User: A tryptophan in a loop, right beside an arginine, stands out at this site on the DUF2218 domain-containing protein from Roseibium. How does this 88-residue minibinder meet it?

Target sequence: MRHSIKTVVQTESARKYLQQLCKHFAHKVPANWTEEAGSVTFPYGDCTMQATESELVIQCETGEPGNIALLKDVIESHLQKFAWRETPQLIWQEHQAAAS

Starting binder: NNKMTKEEFKEKMLKEALKALKKLKEEGEDDPLDYLDAVNDTAFEVLFGTNFPMEEGDKIIPKFMKKLIKKVLDEGEDAIEIVEELLQ

Folding the sequences together gives this model.
Amino acid sequence: MRHSIKTVVQTESARKYLQQLCKHFAHKVPANWTEEAGSVTFPYGDCTMQATESELVIQCETGEPGNIALLKDVIESHLQKFAWRETPQLIWQEHQAAAS
Amino acid sequence: NNKMTKEEFKEKMLKEALKALKKLKEEGEDDPLDYLDAVNDTAFEVLFGTNFPMEEGDKIIPKFMKKLIKKVLDEGEDAIEIVEELLQ
């Protein structure tokens, strides 16, 4: 059973935040990014990010439901450091799907 | 190579932030929020680009920014002058 979460952040700094998140995590875990897309592979789940001029979309997934809180916490705490000015509140949508 | 000390990291962060702030002033920027953004963004770029411990930088930068934001926004101080004074 795969568990996934998604948040959409309305921000004109989406490309900046995507790069800051990926650069930070790359010191500890596998991460790759461009100006508009990124991926980060945590031991407890995988996250992808997409940025436009006005939106940052972050999607994470894991096989362990207990890891959902960890994924939310790691993304929220780090984004808050970069987004000190606008202090975005992340609202997560959660989904379950059969494992492929 | 020896790991960068806390004092060395703070000095590099402040020196690079001062360069960024002076560039904004030269370009005619006068919005204090844009100055504060430049300091925060530069501090994290220094952290990402050095061997200073990520966990320590994650504590240092927000703590510094909280104090700087208060001085600039609440007390009306000039970000360039604050950073220049800290580098003396």

Model: All structures and outcomes here are computed, so real binding may differ. That tryptophan is the target's W84, followed by R85. The rest of the site is helical and rich in basic side chains: K16, Q20, K23, H24, H27, K28, H78, K81 and F82.

The binder uses its second and third helices. Its L36, D37, N40 and I69 surround the tryptophan, its F44 and F48 lie against the target's F82, and several acidic residues pair with the target's positive charges. Each trial makes substitutions in the binder and is compared with the parent sequence, the best design up to that point.

User: What does F48D do in the second helix?

Model: Predicted binding is improved. The phenylalanine lies against the target's Q20, K23, H24 and F82, with a backbone hydrogen bond to H27. Aspartate gives up Q20 and F82 but keeps that bond, touches H27 and adds a hydrogen bond to H24. Nearby, the binder's D58 trades its salt bridge with the target's K81 for a hydrogen bond to H78. A negative charge plausibly suits these basic surroundings. This design becomes the parent sequence.

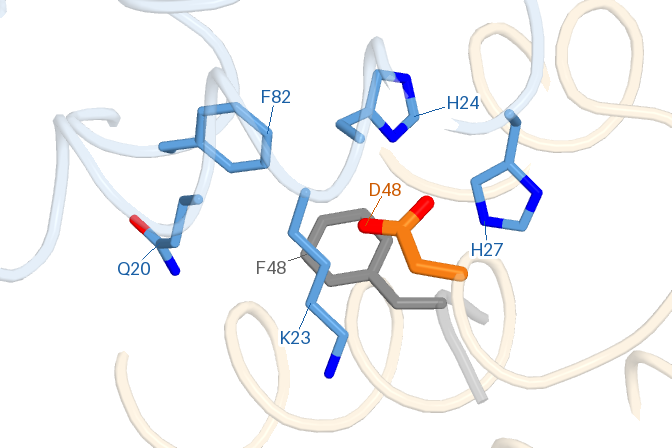
F48D with the target's Q20, K23, H24, H27 and F82, showing the old side chain in gray, the new one in orange and target residues in blue. Dashes in these pictures mark polar contacts in a single prediction; some don't hold up in repeat predictions, and the text doesn't count them.

User: What about L33K together with D48F?

Model: Predicted binding is improved again, and both substitutions are carried forward. The restored ring covers the target's Q20, K23, H24, H27 and F82, and the binder's D58 regains its salt bridge with K81. In the second helix, K33 rests against the target's R85, as leucine did.

This new parent sequence differs from the start only by L33K, so that substitution accounts for the net gain, although its contacts do not show why. Whether phenylalanine or aspartate is better alongside K33 remains untested.

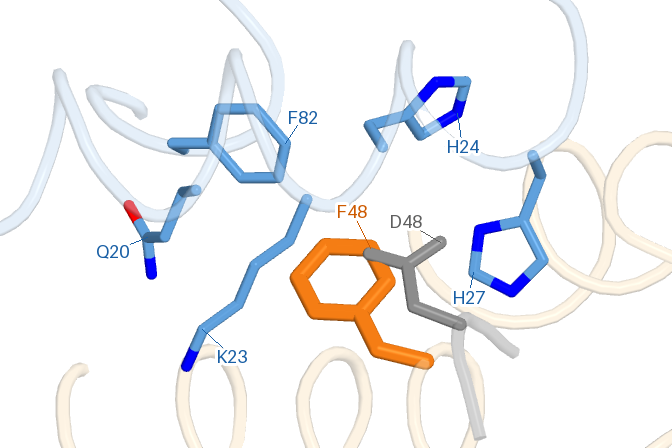
D48F with the target's Q20, K23, H24, H27 and F82.

User: How does E11R fare in the first helix?

Model: It leaves predicted binding essentially unchanged and is not kept. Neither side chain has a lasting contact with the target, which probably explains why the charge can be reversed. The binder's F48 loses its packing against the target's H27, at no evident cost.

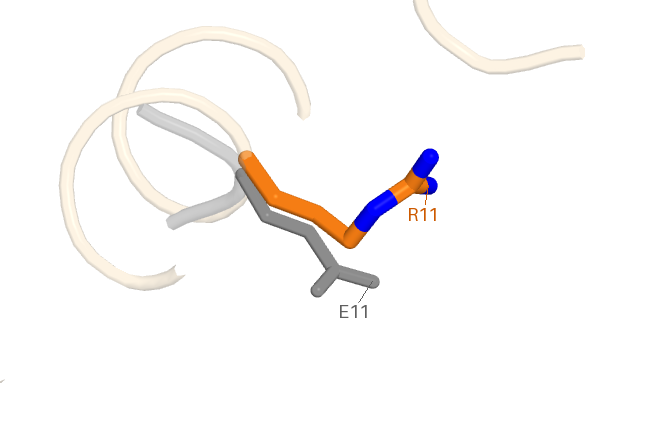
E11R, with no target residue near enough to draw.

User: And F44W with I82V?

Model: Predicted binding is about unchanged, so the parent sequence stays. In the second helix, tryptophan keeps the phenylalanine's contacts with the target's K81 and F82 and also reaches H24, while the binder's F48 loses both its packing and its backbone bond with H27. There appears to be room for a larger ring. The binder's position 82, in the fourth helix, stays clear of the target.

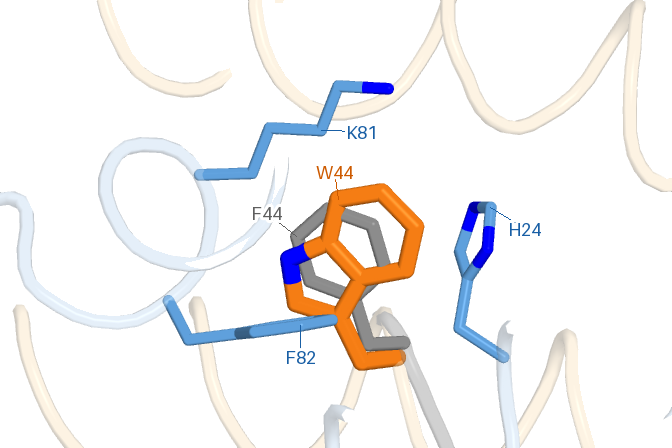
F44W with the target's H24, K81 and F82.

User: What comes of D34E and F44Y?

Model: This pair reduces predicted binding and is dropped. In the second helix, E34 keeps the aspartate's salt bridge with the target's R85, and Y44 still lies against K81 and F82. Only the contact between the binder's F48 and the target's H27 disappears, and that has been harmless before. The contacts neither explain the loss nor single out either substitution.

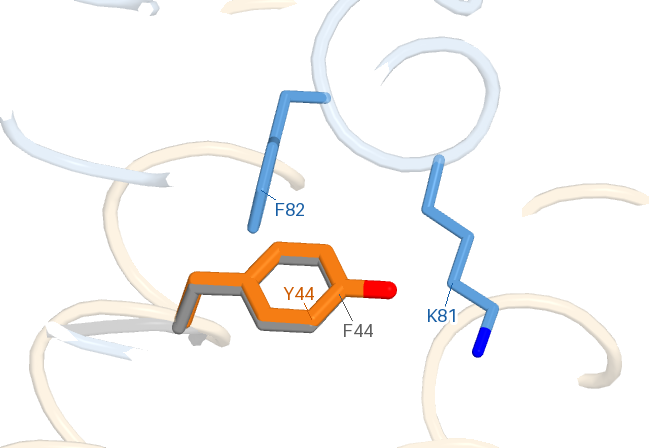
F44Y with the target's K81 and F82.

User: What happens with K33D and D58E?

Model: Predicted binding is greatly reduced, and no reliable arrangement of the complex emerges. In the parent sequence, K33 touches the target's R85, while D58, in the third helix, hydrogen-bonds to H24 and forms a salt bridge with K81. A longer glutamate might overshoot those partners, or D33 might crowd the binder's acidic D31, D34 and D37. The two effects cannot be separated, and neither substitution is kept.

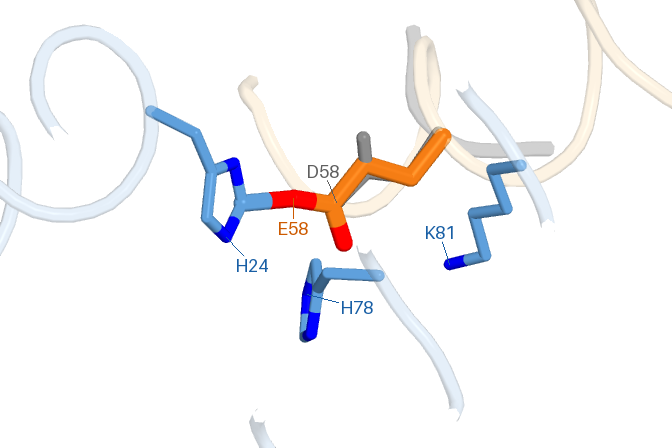
D58E with the target's H24, H78 and K81.

User: What does L47A do?

Model: It reduces predicted binding and is set aside. This second-helix leucine has no persistent target contact. Alanine only grazes the target's H27, which the neighboring binder residue F48 stops packing against. Leucine may help support the binder's own structure, but the interface offers no clear explanation.

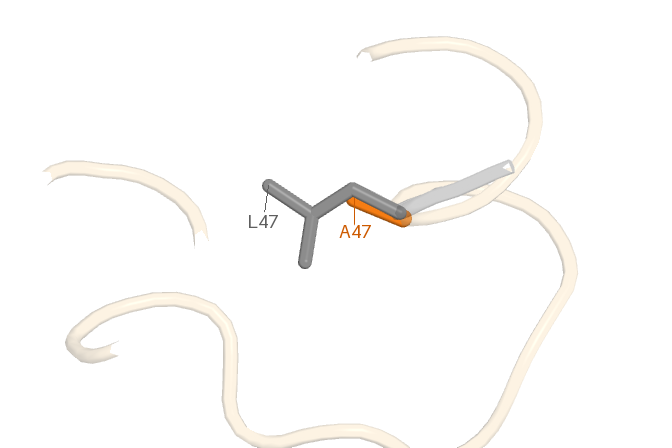
L47A, with no target residue close enough to show.

User: How about F48L with E55R?

Model: Predicted binding is sharply reduced, and the parent sequence stands. Leucine touches only the target's K23 and H24, giving up the ring's contacts with Q20, H27 and F82. In the third helix, E55 had a salt bridge with the target's K28, whereas arginine finds no stable partner and brings positive charge toward a basic surface. Either substitution could be responsible.

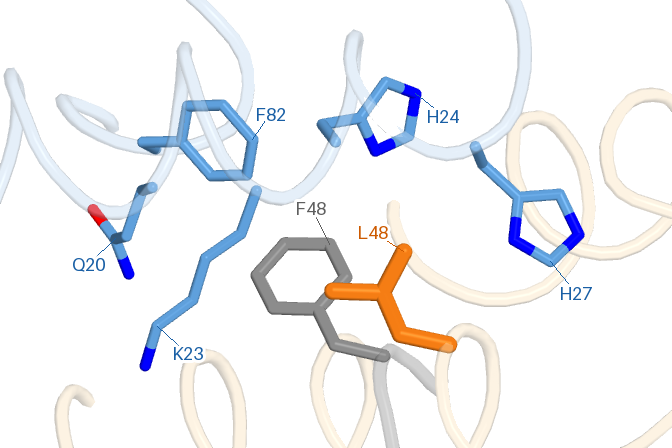
F48L with the target's Q20, K23, H24, H27 and F82.

User: And E45F with F48M?

Model: Here too predicted binding is greatly reduced, so both are discarded. The second helix loses the salt bridge from E45 to the target's K23, and the new phenylalanine merely brushes Q20. Methionine preserves much of the packing at position 48 but loses both contacts with the target's H27. The missing charge pair is a plausible cause, though methionine may contribute.

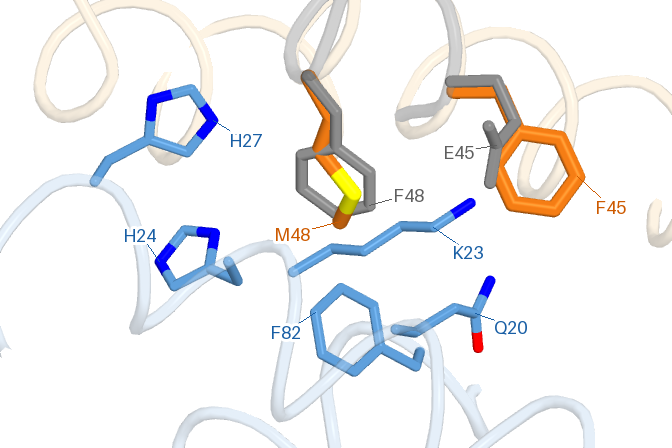
F48M and E45F with the target's Q20, K23, H24, H27 and F82.

User: What does F48Q do by itself?

Model: Predicted binding is strongly reduced, and it is not kept. Glutamine touches the target's K23 and H24 and makes hydrogen bonds to H24 and H27, much as aspartate did. It loses Q20 and F82, however, and the binder's E45 loses its salt bridge with K23. One reading is that this position benefits from either a broad aromatic ring or a negative charge, and glutamine, leucine and methionine offer neither.

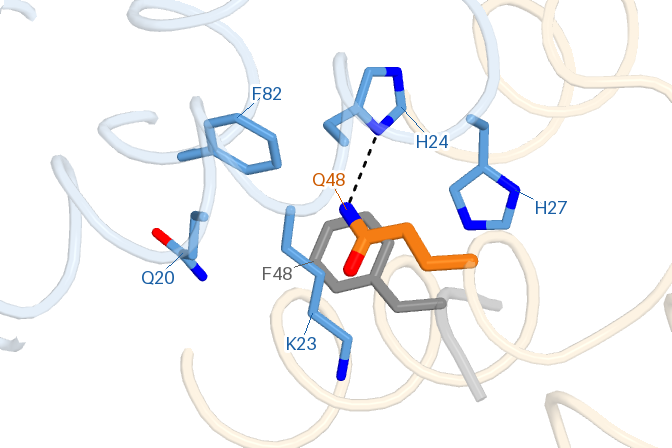
F48Q with the target's Q20, K23, H24, H27 and F82.

User: What if L47A is combined with K67W?

Model: Predicted binding is roughly unchanged, and the parent sequence is retained. A47 again just grazes the target's H27, while position 67, in the third helix, makes no regular target contact as lysine or tryptophan. Since L47A alone is unfavorable, K67W may compensate for it, in a way the contacts do not reveal.

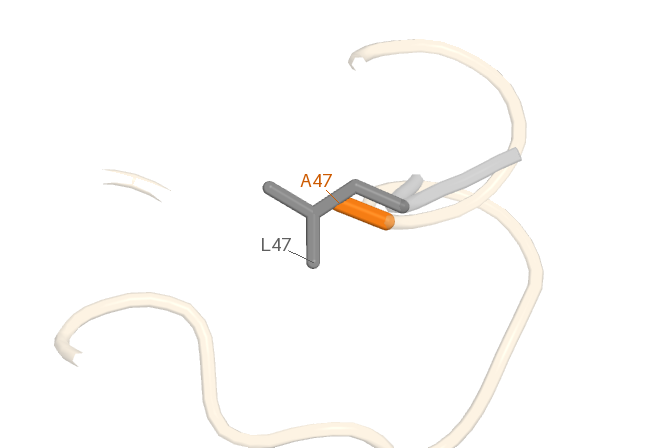
L47A, with no target residue within drawing distance.

User: What about I82V alone?

Model: It leaves predicted binding practically unchanged and is not adopted. This fourth-helix position has no lasting target contact before or after, and removing one methyl group seems tolerable. That also suggests F44W was close to neutral when the two were paired.

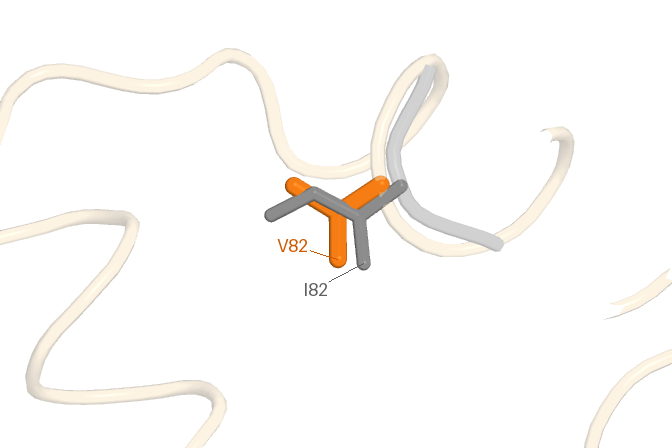
I82V, with no target residue near enough to appear.

User: How do F44W and E81K fare together?

Model: Predicted binding is again about unchanged, so neither is carried forward. W44 lies against the target's K81 and F82, as phenylalanine does, and the binder's own position 81, in the fourth helix, stays out of contact. The binder's N40 loses its bond to the target's K81 backbone, and F48 loses its contacts with H27, so these individual interactions appear dispensable here.

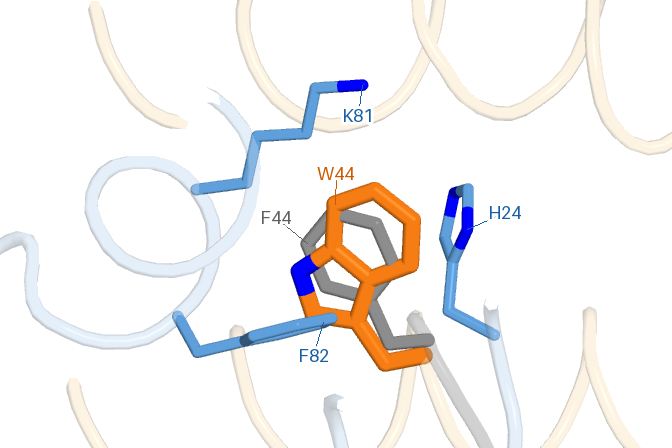
F44W with the target's H24, K81 and F82.

User: What is the effect of N40R?

Model: Predicted binding is greatly reduced, with no dependable placement of the binder, and the substitution is rejected. From the second helix, asparagine hydrogen-bonds to the backbone of the target's K81 and sits against W84. Arginine is probably too long for that space, and its charge may be unwelcome near the target's K81 and R85.

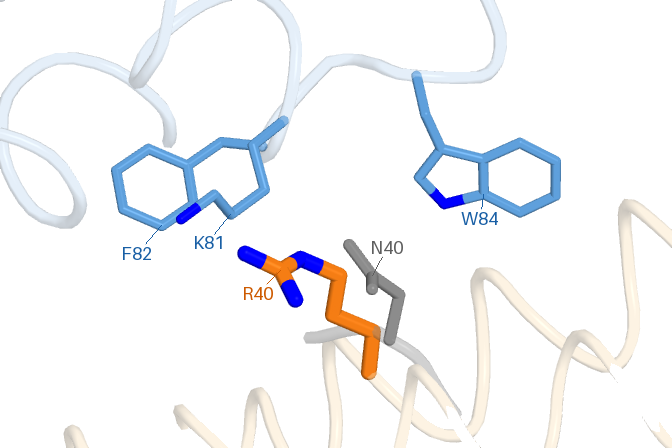
N40R with the target's K81, F82 and W84.

User: And D41Y?

Model: It greatly reduces predicted binding and is dropped. This second-helix aspartate forms a salt bridge with the target's K16 and a hydrogen bond with Q20. Tyrosine instead lies against Q20, K23 and F82, and the binder shifts. Its D34 and D37 now pair with the target's K16, its D31 and D34 let go of R85, and its F44 leaves F82. Replacing a small acid with a bulky ring seems to pull the interface out of register.

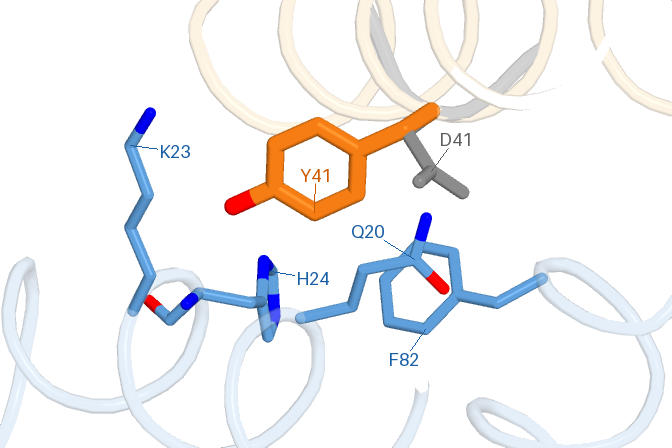
D41Y with the target's Q20, K23, H24 and F82, the old binder overlaid on the new pose.

User: What does N40L do?

Model: Predicted binding is much reduced, so asparagine stays. Leucine touches the target's F82 and W84, but its side chain cannot hydrogen-bond to the K81 backbone. Losing that bond was tolerated with asparagine still present, so the trouble may lie in placing a branched, nonpolar group against polar backbone atoms.

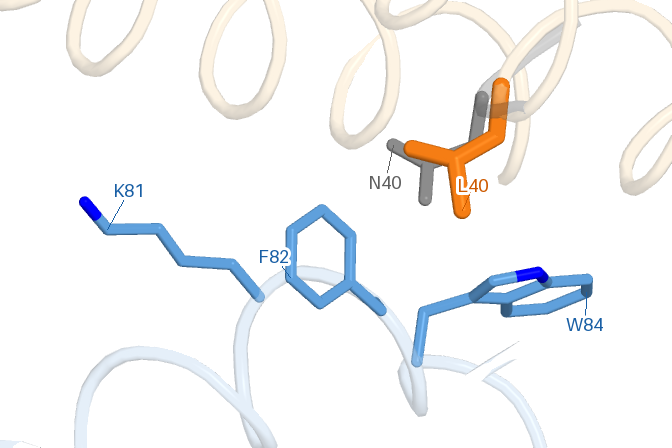
N40L with the target's K81, F82 and W84.

User: How does L36A turn out?

Model: It reduces predicted binding and is not kept. In the second helix, alanine still touches the target's W84, as leucine did. The binder's L73 now reaches that ring too, and its D37 gains a salt bridge with the target's K16. These additions apparently do not make up for the smaller nonpolar surface at position 36.

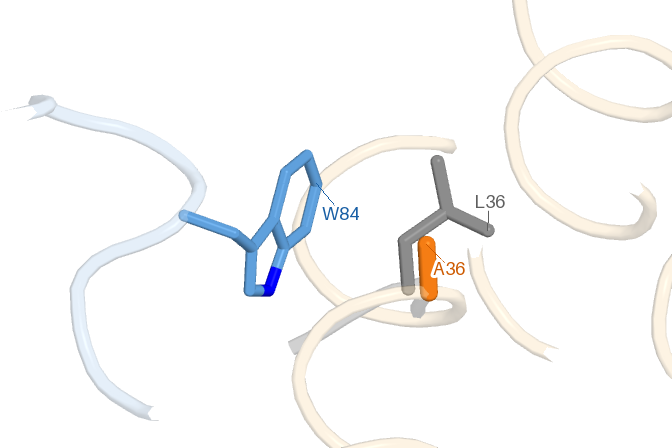
L36A with the target's W84.

User: What about N40Q?

Model: Predicted binding is reduced, though less than with arginine or leucine, and the parent sequence remains. Glutamine still lies against the target's W84, but its hydrogen bond goes to the backbone of F82 instead of K81. Together, the variants suggest that this spot favors a neutral amide, preferably the shorter one.

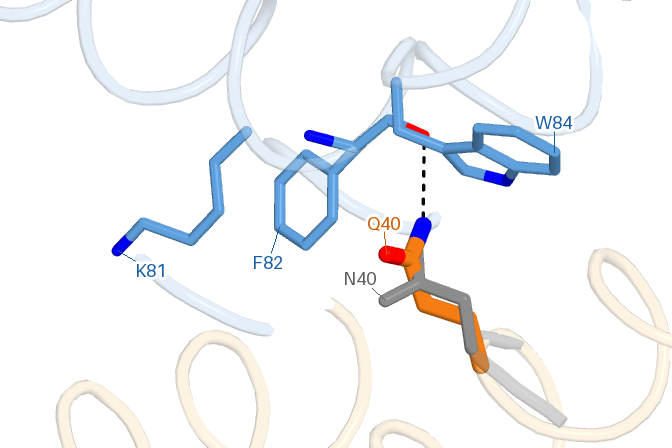
N40Q with the target's K81, F82 and W84.

User: And D37E?

Model: This substitution reduces predicted binding and is set aside. From the second helix, aspartate both hydrogen-bonds to and packs against the target's W84 while pairing with R85. Glutamate keeps R85 and adds a salt bridge with K16, but loses both tryptophan contacts. The shorter reach seems to matter more than the extra charge pair.

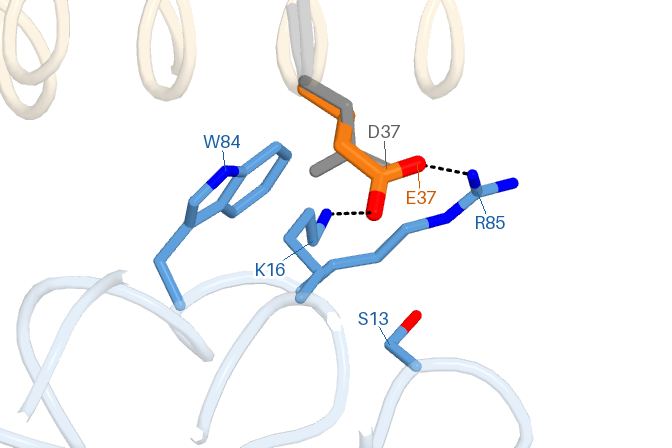
D37E with the target's S13, K16, W84 and R85.

User: Which design comes out best overall?

Model: The one from the second trial, which is the starting binder with L33K alone. Its predicted binding is greatly improved over the start, and its interface is modelled with confidence. It also shows a salt bridge from the binder's loop residue D31 to the target's R85, though whether that explains the gain is uncertain.

Final binder: NNKMTKEEFKEKMLKEALKALKKLKEEGEDDPKDYLDAVNDTAFEVLFGTNFPMEEGDKIIPKFMKKLIKKVLDEGEDAIEIVEELLQ

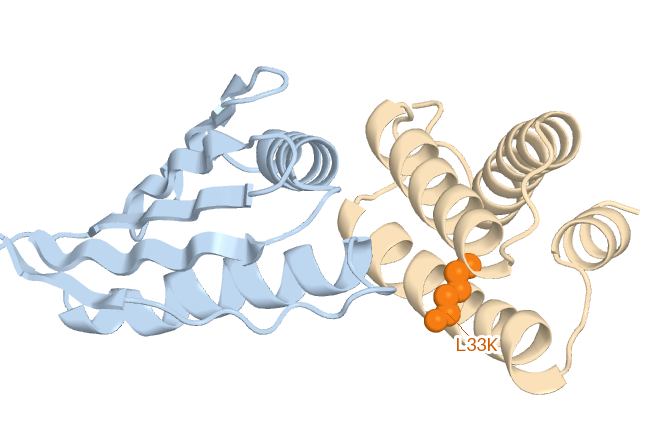
The whole final complex, with the target in pale blue, the binder in pale orange and the side chain that differs from the start as orange spheres.

User: So what does this target want from a binder?

Model: The predictions favor a close fit around the target's W84, with a substantial nonpolar side chain at binder position 36, aspartate at 37 and asparagine at 40. Beside the target's R85, they prefer lysine to leucine at 33.

Over the target's K81 and F82, phenylalanine or tryptophan serves at binder position 44. At 48, phenylalanine fits the best design, and aspartate is favorable in the starting background.

Acidic binder residues answer the target's positive charges: D41 pairs with K16, E45 with K23, E55 with K28, D58 with K81, and D31 and D34 with R85. Of these, the evidence is clearest for D41, since the others are changed only in combination or not at all.

The predictions argue against lengthening binder residues 37 or 40, putting leucine at 40 or a bulky ring at 41, shrinking 36, or using glutamine at 48. Leucine and methionine at 48 are also suspect, and trimming L47 alone is unfavorable. Substitutions away from the interface, at binder positions 11, 81 and 82, bring no predicted gain.